Client: My target is glycine reductase from Bacillota: MLLITNNEYFKDAIKRTDIKVEYIDIDYIGILKKARDLIHQNYRLVTHPLYGSVKPNETVFRSVILEKGDKFDTDSLMMIEECINTATKFMNISKPKRWPAEILDDFRVVDFDIISQTLDRILI

The starting minibinder is: GKEEIEEMRQLLKALLVRFVRNIRRAVESGKPYSLSTLQTWYKFVKALERILVAIVSLEPSEFVEATIRELRELAGMLREAVKAAQ

Co-folded model of the target and the binder:
């Protein structure tokens, strides 16, 4: 299983042998587009790509869980394209807030814990 | 526009309610969770509370204010559970 994320809290690798963590210093939509590239390489979405967002004005952190498959998953492609379109429309309507550093850190904590709890439920 | 934002907020609302409820159920179960686990849950609950306080200061919402109150109650329960685990 693969986790892709722009949240640096995941750099301290989750101590599990059944998941690979890839930190990428890129924006929210960039993570979604990376997930789309992986789907074209026969990865499938394990979680909804917009899962774990707390927002009136969009968090800057995005974490997506995928797994390698043997075939192209058209349901994953349809979902990621809808998510990219939705996120793009939202950002064009409302620019992301410039949060104080403390609130950004709180967003990192919430994203990390939601995804960590999701992984614990899936992988055991 | 505003309808798309509200749909996204409803999805996040359902997710956050489920996560908070699961933590609350775990604490109420009396199961002996590790100090590390309880401290992690406390940190999460407090981080979420601070985010929602920041959000409600920009855009008032009765739902967000009710959620803040629930998070403060759960934080108190977690603080007591941490004390008991020490």
């Amino acid at each position: 299983m693969l986790l892709i994320t722009n949240n640096e809290y995941f750099k301290d690798a989750i101590k599990r042998t059944d998941i690979k963590v890839e930190y990428i210093d890129i924006d929210y939509i960039g993570i979604l587009k990376k997930a789309r590239d992986l789907i074209h390489q026969n990865y499938r979405l394990v979680t909804h790509p917009l899962y774990g967002s707390v927002k009136p004005n969009e968090t800057v952190f995005r974490s997506v869980i995928l797994e390698k498959g043997d075939k192209f998953d058209t349901d994953s492609l349809m979902m990621i394209e809808e998510c990219i379109n939705t996120a793009t429309k939202f950002m064009n309507i409302s620019k992301p807030k410039r949060w104080p550093a403390e609130i950004l850190d709180d967003f990192r904590v919430v994203d990390f814990d939601i995804i960590s709890q999701t992984l614990d439920r899936i992988l055991i | 526009g505003k309808e798309e934002i509200e749909e996204m907020r409803q999805l996040l609302k359902a997710l956050l309610v489920r996560f908070v409820r699961n933590i609350r159920r775990a604490v109420e179960s009396g199961k002996p969770y590790s100090l590390s686990t309880l401290q992690t849950w406390y940190k999460f609950v407090k981080a979420l509370e601070r985010i929602l306080v920041a959000i409600v200061s920009l855009e008032p919402s009765e739902f967000v204010e009710a959620t803040i109150r629930e998070l403060r109650e759960l934080a108190g329960m977690l603080r007591e559970a941490v004390k008991a685990a020490q």

How does it sit?

Consultant: It uses two helices. The first lies against target L50, Y51, F90, I114 and Q117. The second covers the target's helical stretch from I103 to I114 and reaches loop residue W99. All structures and binding changes here are computed predictions, unconfirmed by measurement.

Client: What does A to N at position 47 do?

Consultant: Binder A47, in the second helix, rests against target D106 and V109. The mutant underperforms the start badly in silico and has no reliable pose. Asparagine probably needs more room than this spot offers.

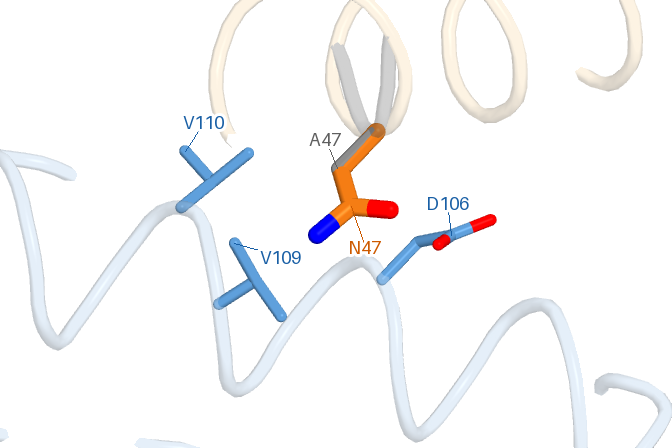
A to N at position 47, overlaid on the earlier pose, with the old side chain gray, the new one orange and target D106, V109 and V110 blue. Throughout, dashed lines are the polar contacts of just the one model drawn; the description keeps to bonds found in a majority of the models.

Client: And I to Y at position 55?

Consultant: Binder I55 only grazes target V54 and W99. In silico, this underperforms the template, meaning the best design so far. Its placement is uncertain, but the ring may be too bulky beside those loops.

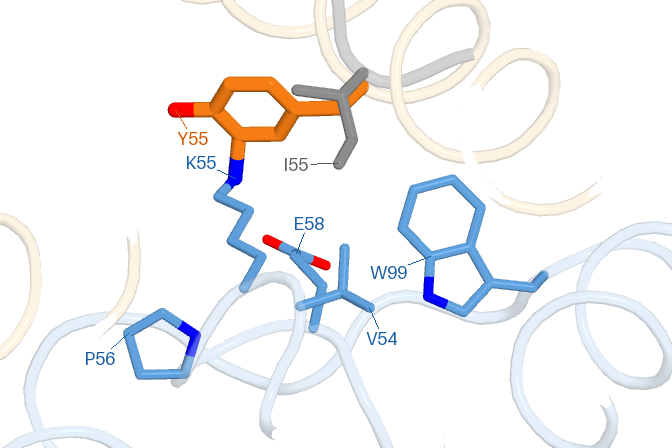
I to Y at position 55, near target V54, E58 and W99.

Client: What about A to K at position 47 with A to V at position 54?

Consultant: Binder A47 meets target D106 and V109, while A54 touches target I103. The pair underperforms heavily in silico, without a dependable pose. Crowding is plausible, though either substitution could be responsible.

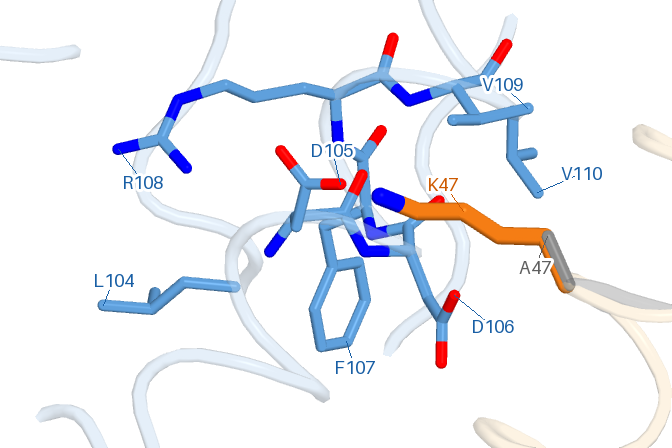
A to K at position 47, overlaid on the earlier pose, near target D106, V109 and V110.

Client: R to K at position 50?

Consultant: Binder R50 lies against target D106 and forms a salt bridge with it. Lysine underperforms in silico. No clear pose emerges, but since the charge is kept, arginine's reach and broad hydrogen-bonding tip may matter.

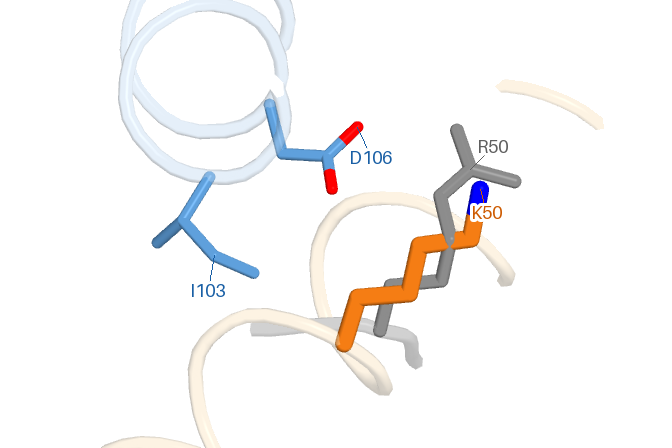
R to K at position 50, beside target I103 and D106.

Client: F to I at position 44, plus I to K at position 51?

Consultant: Binder F44 covers target V110, D113 and I114, and I51 contacts target D106, F107 and V110. This mutant greatly underperforms in silico and cannot be placed reliably. Losing the ring, burying a charge, or both could spoil the nonpolar packing.

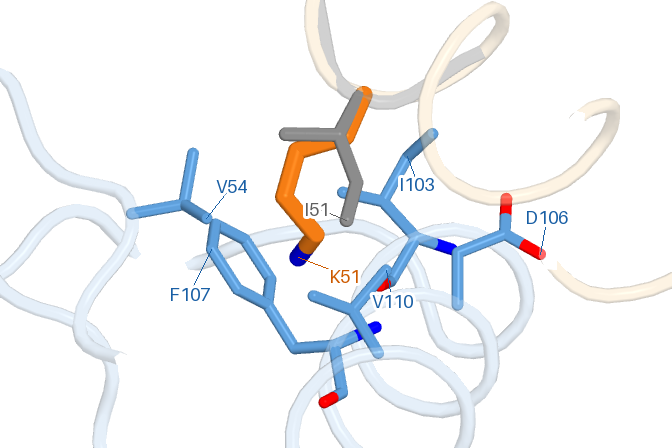
I to K at position 51, overlaid on the earlier pose, near target D106, F107 and V110.

Client: How about F to Y at position 44 alone?

Consultant: That is the binder ring over target V110, D113 and I114. Tyrosine underperforms by a wide margin in silico. With no trustworthy pose, I can only suspect that its hydroxyl lacks room or a partner.

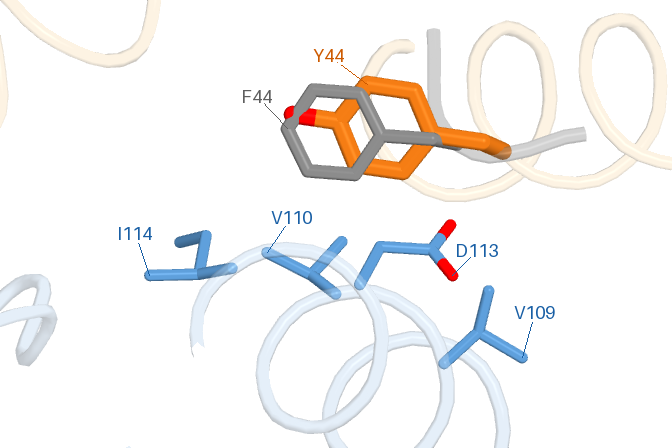
F to Y at position 44, against target V110, D113 and I114.

Client: L to I at position 48 together with R to S at position 50?

Consultant: Binder L48 brushes target V54 and V110, and R50 pairs with target D106. In silico the mutant underperforms severely, its pose unresolved. Serine cannot make the salt bridge, a likely cost, though the isoleucine may contribute.

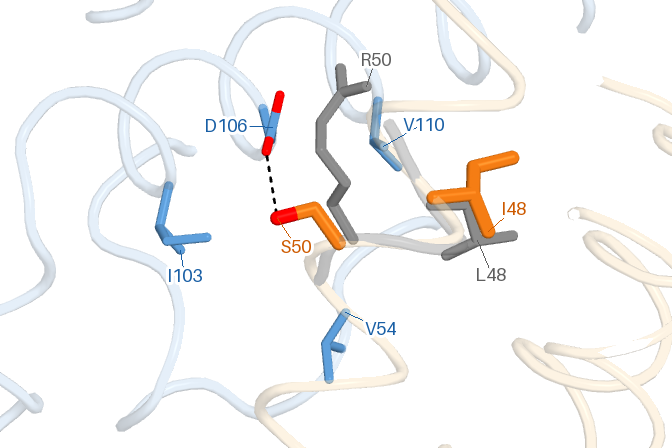
R to S at position 50 and L to I at position 48, with target V54, D106 and V110.

Client: I to M at position 51?

Consultant: Binder I51 nestles among target D106, F107 and V110. Methionine underperforms in silico, with no firm pose. Both residues are hydrophobic, so isoleucine's compact, branched shape probably counts.

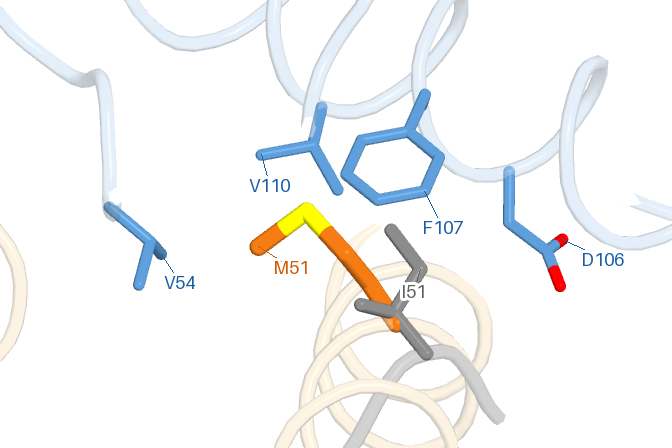
I to M at position 51, among target D106, F107 and V110.

Client: L to P at position 15?

Consultant: Binder L15, in the first helix, touches target Y51 and I114. The mutant strongly outperforms in silico and becomes the template. P15 keeps only the Y51 contact, while binder L16 gains target G52 and I114, and binder F19 gains target D113. Proline usually strains a helix, but here its small ring or a local bend may let neighbors settle closer.

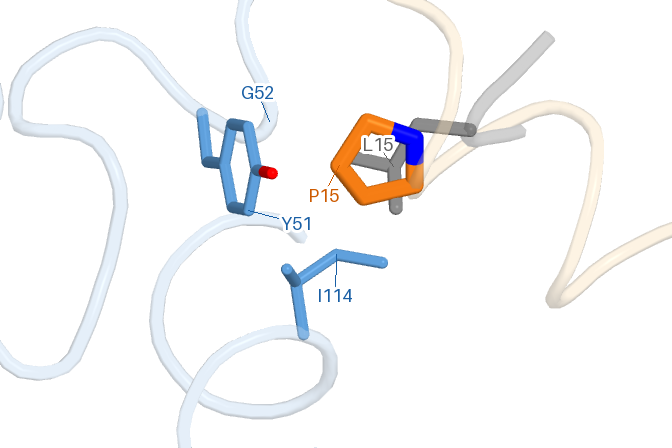
L to P at position 15, near target Y51, G52 and I114.

Client: A to L at position 54?

Consultant: In this template, binder A54 contacts target W99 and I103. Leucine underperforms sharply in silico. It touches the same pair, but binder L16 loses target G52, suggesting that extra bulk here disturbs the fit farther away.

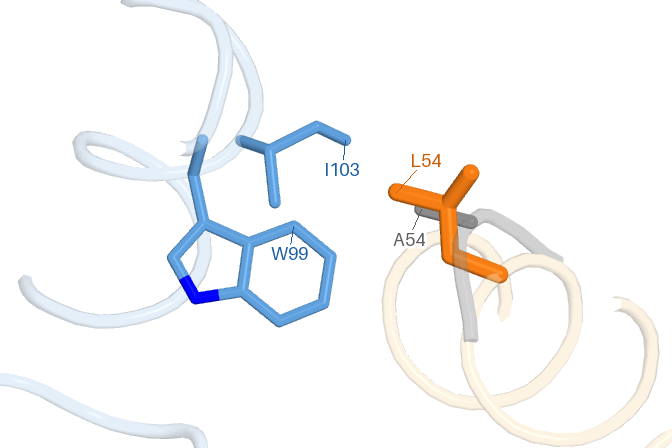
A to L at position 54, beside target W99 and I103.

Client: I to F at position 51 with I to R at position 55?

Consultant: Binder I51 sits on target D106, F107 and V110, and I55 now meets target E58 and W99. Together the substitutions underperform markedly in silico, leaving no credible pose. Both add bulk, which may obstruct packing, but their effects cannot be separated.

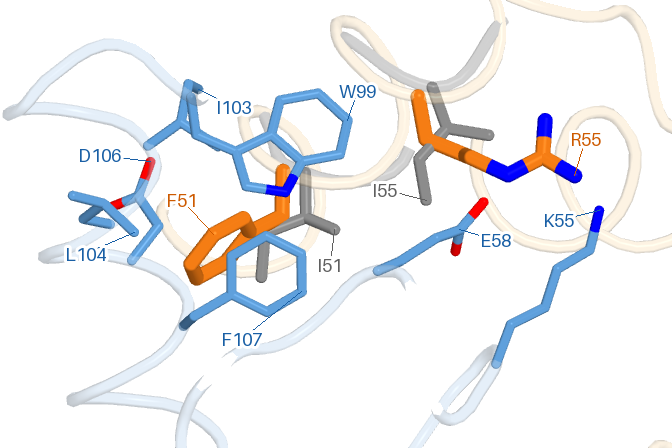
I to F at position 51 and I to R at position 55, overlaid on the earlier pose, near target E58, W99 and F107.

Client: R to N at position 18 and F to R at position 19?

Consultant: Binder R18 has no consistent partner in the template, while F19 lies on target D113, I114 and Q117. This mutant outperforms in silico, so both substitutions carry forward. N18 stays unengaged, and binder L16 loses target G52. R19 forms a salt bridge with D113 and a hydrogen bond to Q117 while still touching I114. That polar match probably helps, although this pair does not isolate it.

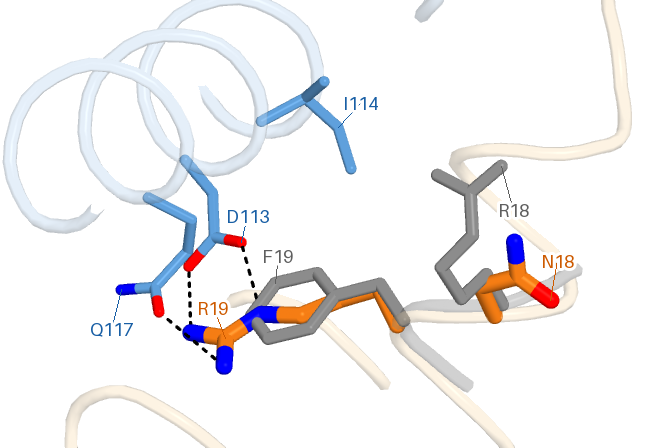
F to R at position 19 and R to N at position 18, with target D113, I114 and Q117.

Client: A to L at position 47?

Consultant: Binder A47 still faces target D106 and V109. In silico, leucine underperforms drastically and gives no reliable pose. Polar, charged and nonpolar replacements all appear in poor mutants, which points to size.

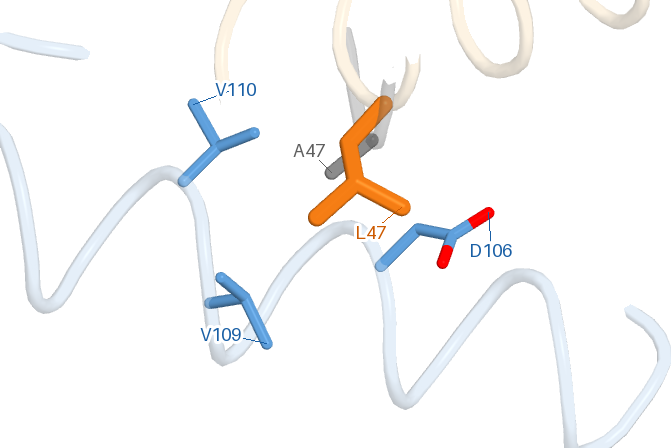
A to L at position 47, facing target D106, V109 and V110.

Client: L to K at position 16?

Consultant: Binder L16 contacts target V54 and I114. The mutant roughly ties in silico, so the template stays. K16 hydrogen-bonds to the backbone of target G52 and touches target V110 and I114, and binder P15 also gains I114. However, binder R9 and L12 lose target F90 and P56, respectively, so gains and losses may cancel.

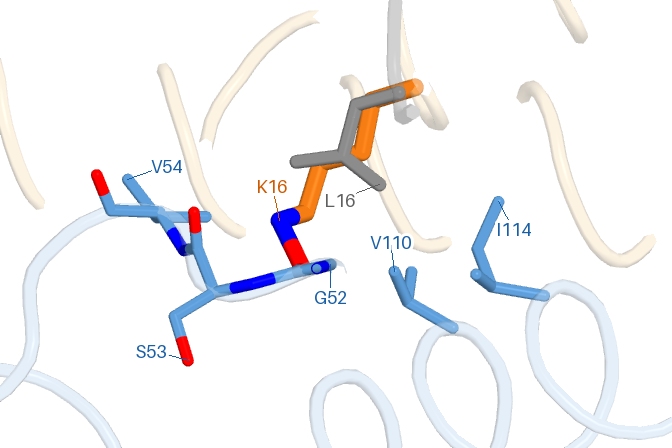
L to K at position 16, near target G52, V110 and I114.

Client: R to W at position 19?

Consultant: Binder R19 engages target D113, I114 and Q117. Tryptophan underperforms in silico. It still rests on I114 and Q117 but lacks the salt bridge and hydrogen bond, which suggests those polar links matter.

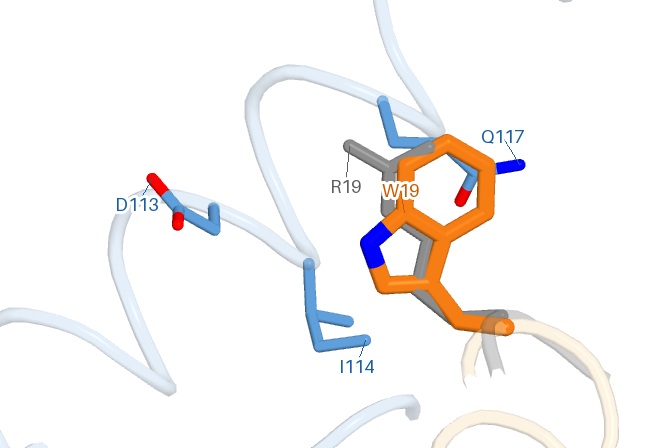
R to W at position 19, beside target D113, I114 and Q117.

Client: I to P at position 5?

Consultant: Binder I5 leans on target F90 and I93. Proline performs about level in silico and is not kept. It makes no lasting contact, and binder R9 loses F90, while binder L11 gains target H48. This end of the helix seems tolerant.

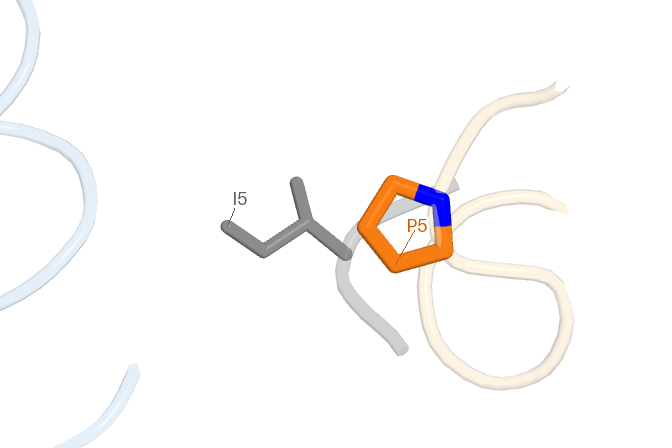
I to P at position 5, with the old binder overlaid on the new pose and no target residue near enough to draw.

Client: K to F at position 43 plus A to D at position 54?

Consultant: Binder K43 touches target V109, and A54 meets target W99 and I103. The mutant underperforms by far in silico. The binder shifts: F43 only skims V109, D54 keeps just W99, binder I55 and L58 lose W99, and binder L12 loses target P56. A charge beside that hydrophobic patch is a plausible cause, but the phenylalanine may share the blame.

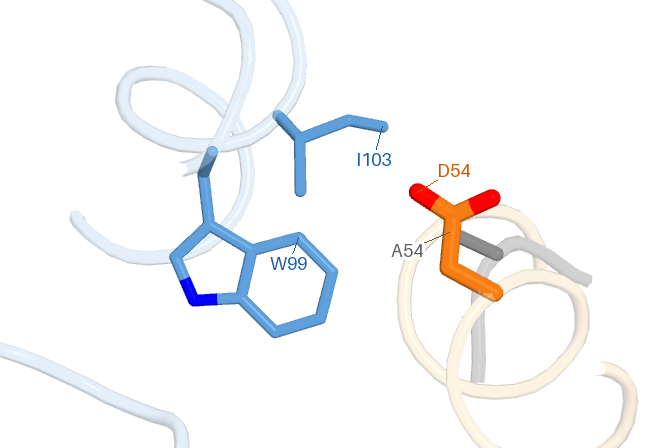
A to D at position 54, near target W99 and I103.

Client: K to M at position 13?

Consultant: Binder K13 scarcely reaches target S53. Methionine outperforms in silico and joins the template. M13 contacts target V54, and the backbones of binder M13 and L12 hydrogen-bond to those of target S53 and G52, respectively. L12 also gains target Y51, while binder R9 trades target F90 for a salt bridge with target E58. A nonpolar side chain probably helps this segment settle against the loop.

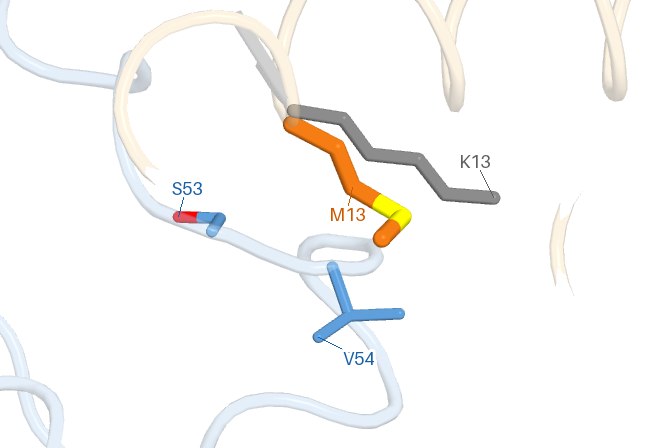
K to M at position 13, beside target S53 and V54.

Client: Which design is best overall?

Consultant: The one carrying M13, P15, N18 and R19, which far outperforms the start in silico: GKEEIEEMRQLLMAPLVNRVRNIRRAVESGKPYSLSTLQTWYKFVKALERILVAIVSLEPSEFVEATIRELRELAGMLREAVKAAQ

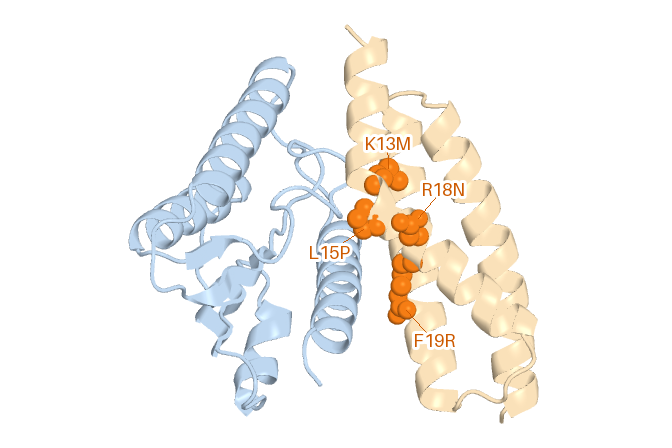
The whole final complex, with the target pale blue, the binder pale orange and side chains that differ from the start as orange spheres.

Client: So what does this target want from a binder?

Consultant: On the binder's second helix, the predictions favor a close fit: phenylalanine at 44 and isoleucine at 51 around target V110, arginine at 50 for target D106, small alanines at 47 and 54, and isoleucine at 55 beside target W99. On the first helix, they favor methionine at 13 and proline at 15 against the target loop from Y51 to V54, plus arginine at 19 for target D113 and Q117. Binder positions 5 and 16 look more forgiving. For predicted binding, avoid enlarging binder positions 47 or 54, adding a hydroxyl at 44, reshaping 51 or 55, shortening 50, or putting an aromatic ring at 19.